The target was the sarcoplasmic calcium-binding protein-like protein from Ostreidae.

Target sequence: MDYLTKKWKYWYSYLDVNHDGMISFEDVEECRKKFAELHKLKADKAKSVNVDIEKWWNKYIFRAGAGKELSVDDFLNILTSDYKKDKAAFKKSIQECFEEVFNVIDIDKDRTIDMEEFLYAFRAFGHENEDILKTVFKSYKASNDKVPIRQLVDSWVQFVCDEDGSKKDVLREAFEKGM

Starting minibinder sequence: SLAEEAREDYEAIVEAFRKEYRDLVEAGASREELEDSVEDFKGMLEFLKAFMAWKAKKQLIKANQ

In silico complex, binder last:
């Protein structure tokens, strides 16, 4: 539990896009704007991506019945409750969460993510340390300079769900370095 | 405009729901799966309402500064 709680605190700080100590609609709006910029770089039209990212925030972060703001304690209590209730269901929900956000990022719908998309996605959540992010991206197995979404999802699911602190975890290491 | 943005987002949510519900019906989804789809749709409409209200309030506060 201590290891998972530390990782969930990193995830919370990652979602706190404007770094004000609260997850709120300001983070949704900043994230939406940055994903719209990414889509303009790739396709000129971005209206559907706005709804997709808002749906993601609503479904996986604020949840049904959540307020318009989440403290770190609110976030940890939700995850702890879900984890203790049913670990398999928790892992499945986390897998769905990251599958859906990478679907928003996958502009070409080819089930792969290139370096530019990867860097922009982290920028959409307020993370701009390109050197660390490039190192993370290069740790995945690419084909034609693109990483299959499955690898990215599996990496995040391990980060959020795996209790075994002796396993190599590229996202944990990146967060520890200040990603 | 904010009103135009709200209408476009509403229409996109409705379209996404119609496609999802139709696909579930064609796949023979259970009653519970169909009800979950409707509840997700209702939840997204509530979220949009709250989000657009927040944007309107933020714009009003900014205009008074």
């Amino acid at each position: 539990m201590d290891y998972l709680t530390k990782k969930w605190k990193y995830w919370y700080s990652y979602l706190d896009v404007n770094h004000d100590g609260m997850i709120s609609f300001e983070d949704v709006e900043e994230c939406r704007k940055k994903f719209a910029e990414l889509h303009k770089l790739k396709a000129d039209k971005a209206k559907s991506v706005n709804v997709d990212i808002e749906k993601w925030w609503n479904k996986y972060i604020f949840r049904a019945g959540a307020g318009k703001e989440l403290s770190v304690d609110d976030f940890l209590n939700i995850l702890t409750s879900d984890y203790k209730k049913d670990k398999a269901a928790f892992k499945k929900s986390i897998q769905e969460c990251f599958e859906e956000v990478f679907n928003v990022i996958d502009i070409d719908k080819d089930r792969t993510i290139d370096m530019e998309e990867f860097l922009y996605a982290f920028r959409a959540f307020g993370h701009e340390n390109e050197d660390i992010l490039k190192t993370v991206f290069k740790s995945y197995k690419a084909s034609n300079d693109k990483v299959p979404i499955r690898q990215l999802v599996d990496s995040w699911v391990q980060f959020v769900c795996d209790e075994d602190g002796s396993k190599k975890d590229v996202l944990r290491e990146a967060f520890e370095k200040g990603m | 405009s904010l009103a135009e943005e709200a209408r476009e987002d509403y229409e996109a949510i409705v379209e996404a729901f119609r496609k999802e519900y139709r696909d579930l019906v064609e796949a023979g989804a259970s009653r519970e799966e169909l009800e979950d789809s409707v509840e997700d749709f209702k939840g997204m409409l509530e979220f949009l309402k709250a989000f657009m209200a927040w944007k309107a309030k933020k714009q009003l506060i900014k205009a008074n500064q």

All structures and binding effects described here were inferred by computation, and none was measured.

Step 1 made the substitution Ala50Asn in the binder's second helix, where alanine had rested against target Phe25. Introducing it gave an improvement in predicted binding. Asn50 kept the Phe25 contact and reached a target loop, touching Gly67 and hydrogen bonding to the backbone of Ala66. The longer, polar side chain probably provided an anchor that a methyl group could not, although some packing by binder Met44 and Phe51 was lost. This variant became the parent.

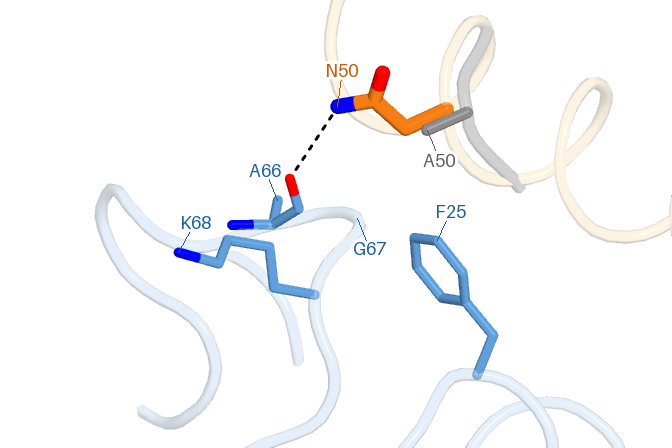
Ala50Asn near target Phe25, Ala66, Gly67 and Lys68, with the old side chain in gray, the new one in orange and target residues in blue. Only one of the repeated predictions is pictured each time, with dashes for its possible hydrogen bonds; the text follows the consensus of the predictions, so the two can differ.

Step 2 tested Phe51Leu, one turn's face along the same helix, where the ring had packed against target Phe25 and Glu29. With leucine swapped in, the design was predicted to be a far weaker binder, and no reliable pose emerged. In this parent, the smaller side chain may have left too little packing around target Phe25.

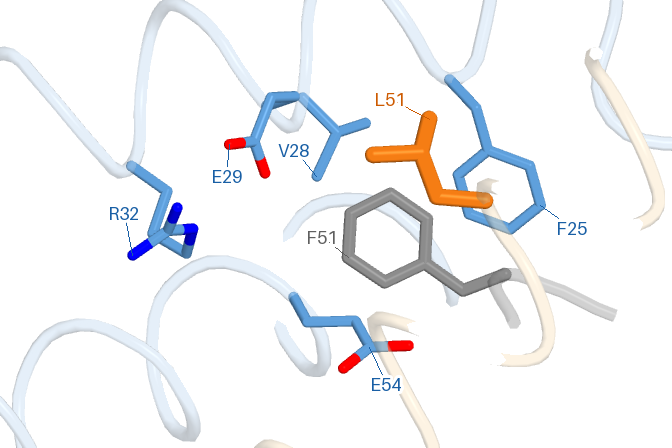
Phe51Leu with target Phe25, Val28, Glu29, Arg32 and Glu54.

Step 3 examined Lys55Arg. Binder Lys55, in the second helix, formed a salt bridge with target Glu29 while lying near the like charge of target Arg32. The computed result suggested no real difference in affinity. Arginine reproduced both interactions, consistent with its unchanged charge, and gains and losses of contact elsewhere apparently balanced. The parent was retained.

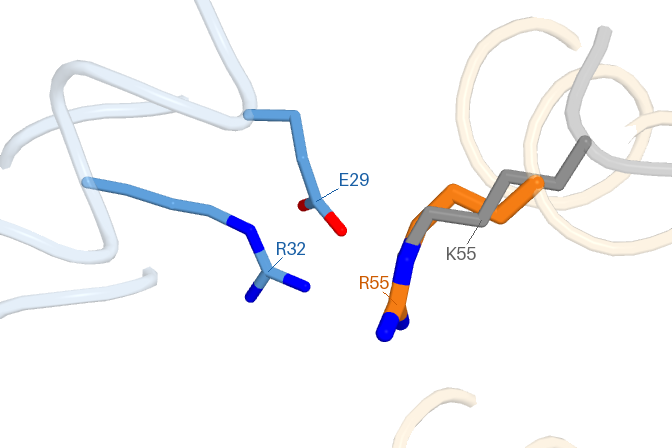
Lys55Arg with target Glu29 and Arg32.

Step 4 introduced Trp54Arg in the second helix, where the indole had lain across target Phe25, Glu26 and Glu29. The substitution was expected to weaken the complex greatly, and the binder could not be placed with confidence. Although arginine might have paired with the glutamates, this site seemed to depend more on a broad aromatic surface than on complementary charge.

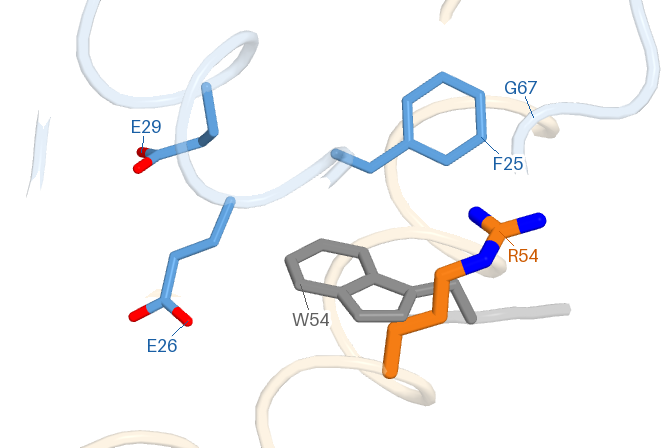
Trp54Arg with target Phe25, Glu26, Glu29 and Gly67.

Step 5 tested Asn50Asp at the binder residue that touched target Phe25 and Gly67 and hydrogen bonded to Ala66. With aspartate in place, the binder was predicted to fall far short of the parent and had no dependable pose. The two side chains are nearly the same size, so the likely cause was a negative charge, unable to donate a hydrogen bond, placed against an aromatic ring and the loop backbone.

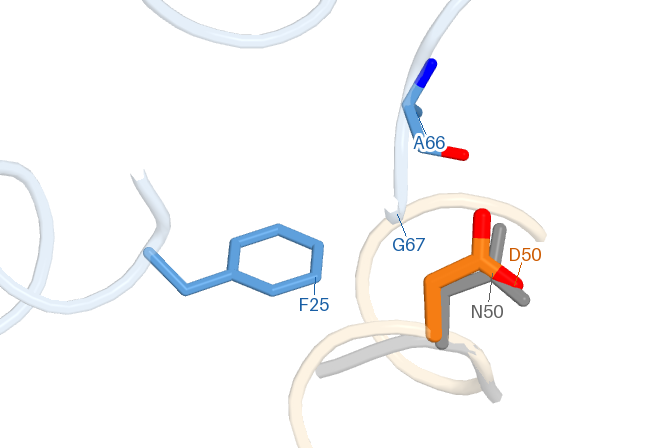
Asn50Asp laid onto the parent's pose, with target Phe25, Ala66 and Gly67.

Step 6 moved to the binder's first helix with Ile13Arg, replacing a residue that packed against target Val51. This was expected to weaken binding severely, and no well-defined complex was obtained. A long, charged side chain was probably a poor partner for valine at this small hydrophobic contact.

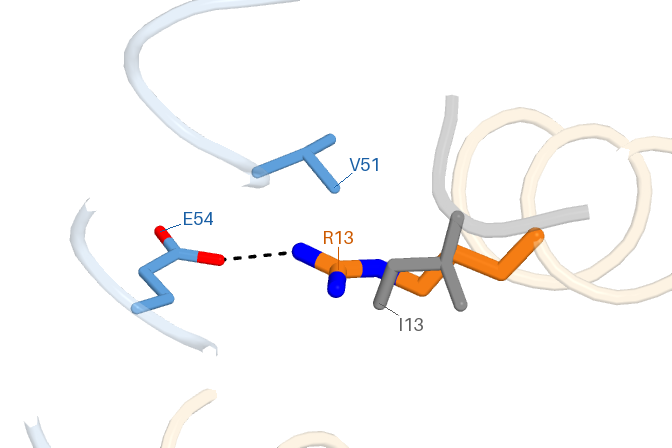
Ile13Arg with target Val51 and Glu54.

Step 7 made Phe47Arg in the second helix, where the ring sat among target Phe25, Glu54 and Asn58. Introducing arginine produced a steep decline in predicted binding and left the pose uncertain. The cost of removing aromatic packing and partly burying a charge presumably exceeded any attraction to target Glu54.

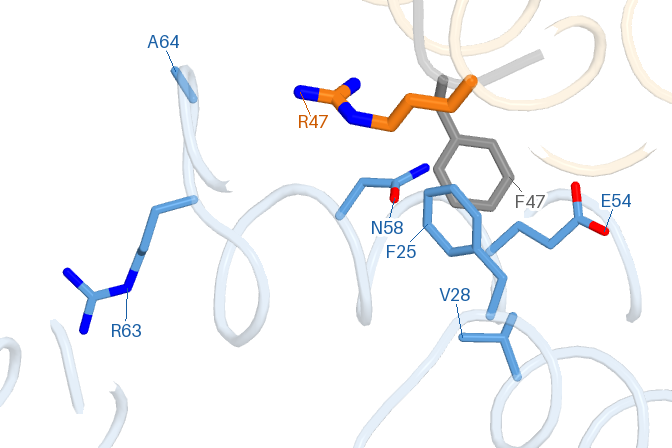
Phe47Arg with target Phe25, Val28, Glu54, Asn58, Arg63 and Ala64.

Step 8 combined Asp40Ala/Phe47Leu/Lys58Ser, all in the second helix. Binder Asp40 had formed salt bridges with target Lys55 and Lys59, Phe47 had packed against target Phe25, Glu54 and Asn58, and Lys58 had paired with target Glu26. With these swapped in, the design was modelled as a much weaker binder without a credible pose. Loss of the ring at position 47 was a plausible cause, but its effect could not be separated from those of the other substitutions.

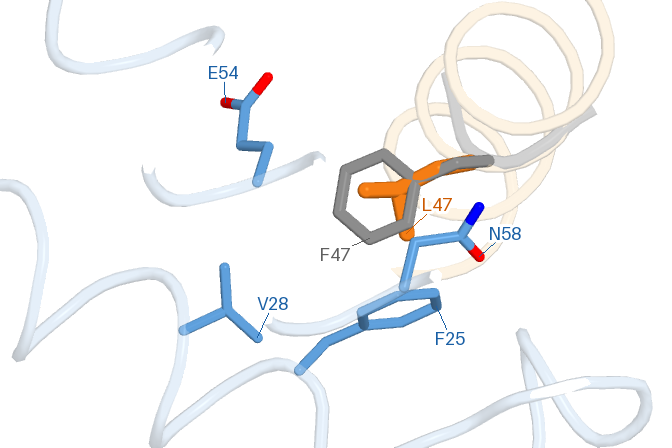
Phe47Leu laid onto the parent's pose, with target Phe25, Val28, Glu54 and Asn58.

Step 9 tested Glu5Leu in the first helix. Binder Glu5 formed a salt bridge with target Arg32 and lay close to the like-charged target Glu29. The prediction pointed to a large loss in affinity, with no settled binding arrangement. Leucine may have been ill suited to these charged surroundings, but the contacts alone did not explain so large an effect.

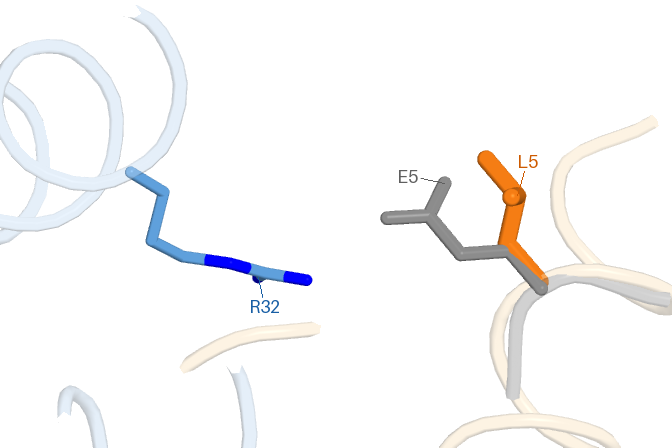
Glu5Leu with target Arg32.

Step 10 combined Ile13Tyr/Asp40Phe/Phe51Leu. The original binder residues had contacted, respectively, target Val51, target Lys55 and Lys59, and target Phe25 and Glu29. The set was expected to weaken the complex markedly, and no trustworthy pose was found. Phe51Leu alone had been similarly damaging in this parent, so little could be concluded about the two added rings.

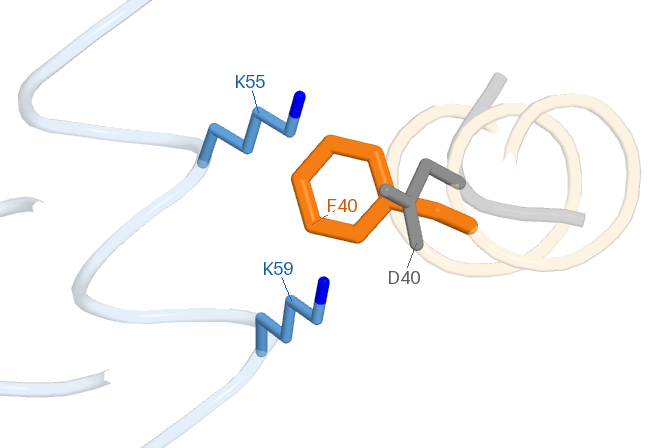
Asp40Phe laid onto the parent's pose, with target Lys55 and Lys59.

Step 11 made the single substitution Asp40Asn, neutralizing the binder carboxylate that paired with target Lys55 and Lys59. With asparagine in place, the binder roughly matched the parent in predicted binding. Asn40 made no persistent target contact, and the backbone hydrogen bond from binder Gly43 to target Asn58 disappeared, while binder Met44 and Phe51 gained packing. The salt bridges therefore appeared dispensable, perhaps because the added packing compensated for them. The parent was kept.

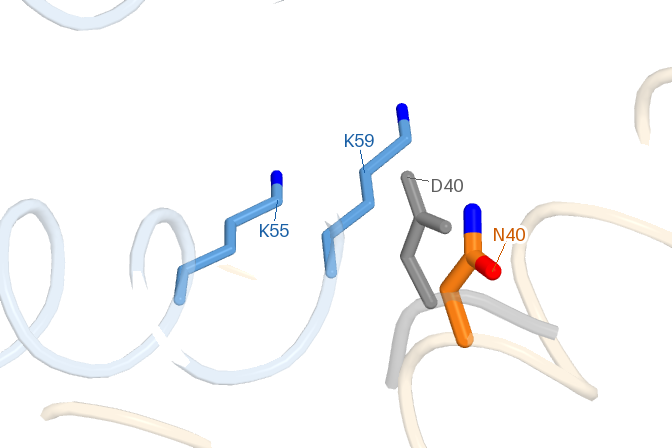
Asp40Asn with target Lys55 and Lys59.

Step 12 combined Lys19Arg/Phe47Trp/Phe51Leu. Binder Lys19, in the first helix, had no lasting contact with the target, whereas Phe47 touched target Phe25, Glu54 and Asn58, and Phe51 touched target Phe25 and Glu29. Together, the substitutions were expected to improve binding. Trp47 kept its predecessor's contacts, added target Val28 and Phe62, and hydrogen bonded to target Glu54. Leu51 touched only Phe25, Arg19 remained unengaged, and the salt bridge between binder Glu5 and target Arg32 was lost.

The larger indole may have supplied packing that made the ring at position 51 unnecessary, which would explain why leucine was now tolerated. No variant isolated Phe47Trp, however, so the gain belonged to the set, which was carried forward as the new parent.

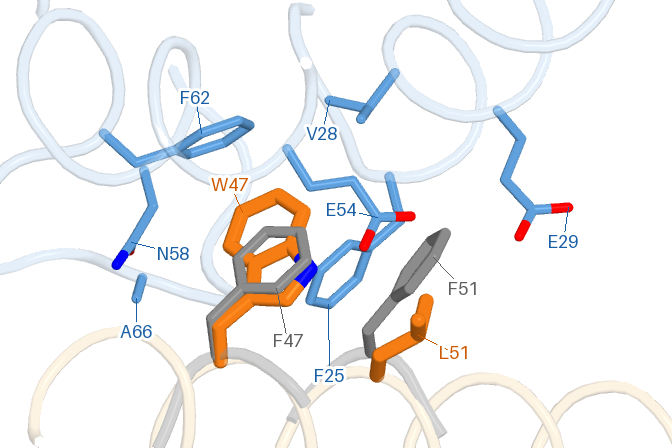
Phe47Trp/Phe51Leu with target Phe25, Val28, Glu29, Glu54, Asn58, Phe62 and Ala66.

Step 13 tested Leu51Lys, where the binder's leucine had contacted only target Phe25. Introducing lysine brought an improvement in computed binding. Lys51 still packed against Phe25 and added a salt bridge with target Glu54, while binder Trp47 extended to target Ala66 and Gly67 and binder Met44 regained target Asn58. Lysine probably suited the site because its aliphatic stem could lie on the ring while its amine reached the carboxylate. This variant became the parent.

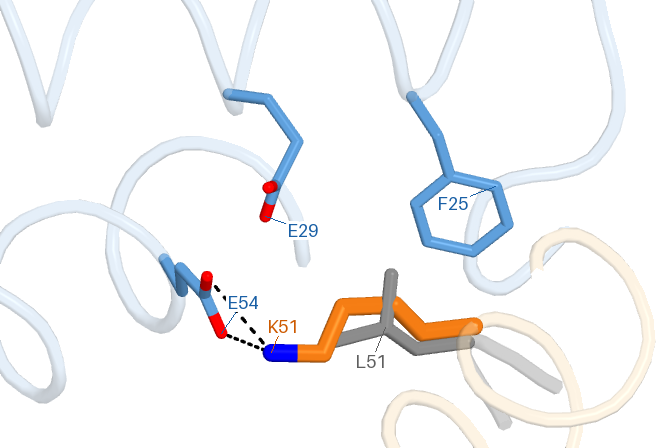
Leu51Lys with target Phe25, Glu29 and Glu54.

Step 14 combined Asp40Tyr/Trp47Ser/Lys51Trp. Binder Asp40 had lain against target Lys55 and Lys59, Trp47 had spanned the surface from target Phe25 to the Ala66 loop, and Lys51 had linked target Phe25 and Glu54. With all three swapped in, the design was predicted to be a far weaker binder and could not be reliably positioned. Serine probably left a gap that rings elsewhere could not fill, although the lost salt bridges or added bulk may also have contributed.

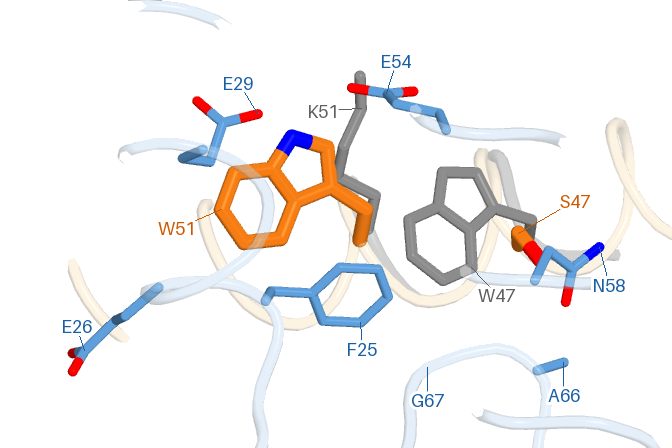
Trp47Ser/Lys51Trp laid onto the parent's pose, with target Phe25, Glu26, Glu29, Glu54, Asn58, Ala66 and Gly67.

Step 15 examined Asn50His at the binder residue that packed against target Phe25 and hydrogen bonded to the Ala66 backbone. The modelling indicated little real change in affinity. His50 lacked the hydrogen bond but packed against target Phe25, Ala66 and Gly67, while binder Trp47 lost its contacts with that loop. Packing apparently could stand in for the hydrogen bond, suggesting that aspartate had been penalized mainly for its charge. Asn50 was retained.

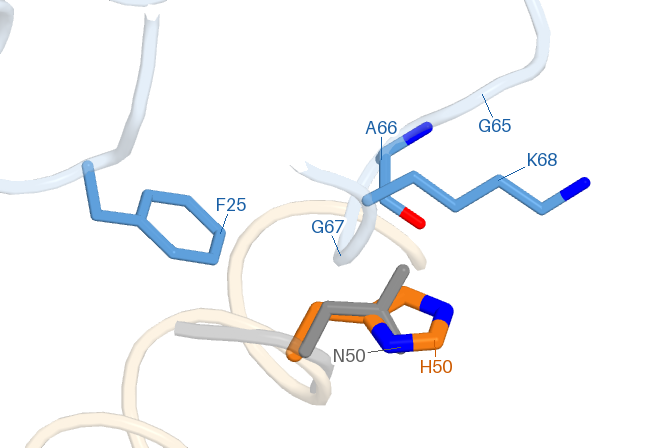
Asn50His with target Phe25, Gly65, Ala66, Gly67 and Lys68.

Step 16 combined Trp47Arg/Lys55Met/Lys62Gln in the second helix. Binder Trp47 had packed broadly around target Phe25 and Phe62 and hydrogen bonded to Glu54, binder Lys55 had paired with target Glu29, and Lys62 had no stable target contact. The set was expected to weaken the complex substantially and yielded no convincing pose. This agreed with the effect of arginine at position 47 in step 7, though loss of the Glu29 salt bridge may have added to it.

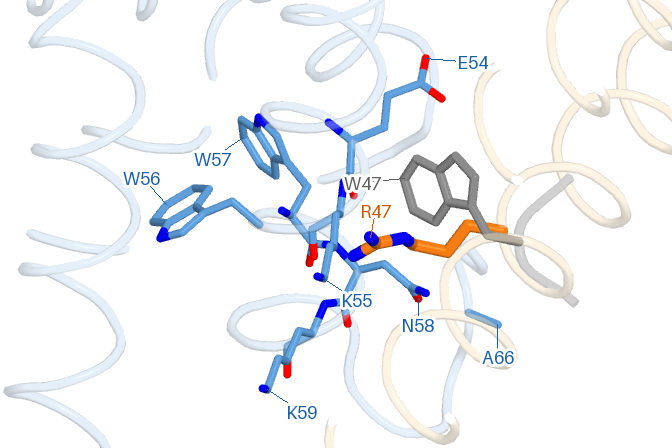
Trp47Arg laid onto the parent's pose, with target Glu54, Lys55, Trp56, Trp57, Asn58, Lys59 and Ala66.

The best design overall came from step 13 and carried Lys19Arg/Phe47Trp/Ala50Asn/Phe51Lys relative to the start. It was predicted to bind far better than the starting design, through a confidently modelled interface.

Final sequence: SLAEEAREDYEAIVEAFRREYRDLVEAGASREELEDSVEDFKGMLEWLKNKMAWKAKKQLIKANQ

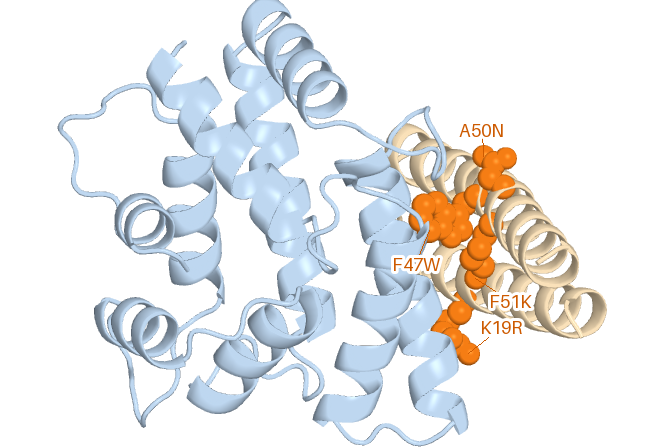
The final complex, with the target in pale blue, the binder in pale orange and side chains that differ from the start as orange spheres.

The predictions favored a binder whose second helix surrounded target Phe25 using positions 47, 50, 51 and 54. They favored large aromatics at 47 and 54, with tryptophan at both in the best design, and asparagine or histidine at 50 to meet the Ala66 loop. Alongside Trp47, lysine was preferred to leucine at 51, where it reached target Glu54. Binder position 55 accepted lysine or arginine opposite target Glu29, and isoleucine suited position 13 against target Val51. Binder Gly43, Met44 and Glu20 added contacts that were not tested by substitution, and position 40 tolerated loss of its charge.

The predictions disfavored arginine at binder positions 13, 47 and 54, aspartate at 50, leucine at 5, and leucine at 51 while position 47 remained phenylalanine. Every design lacking an aromatic ring at 47 fared poorly. Overall, they favored adding a charge where it complemented the packing around target Phe25 and left the rings at 47 and 54 in place.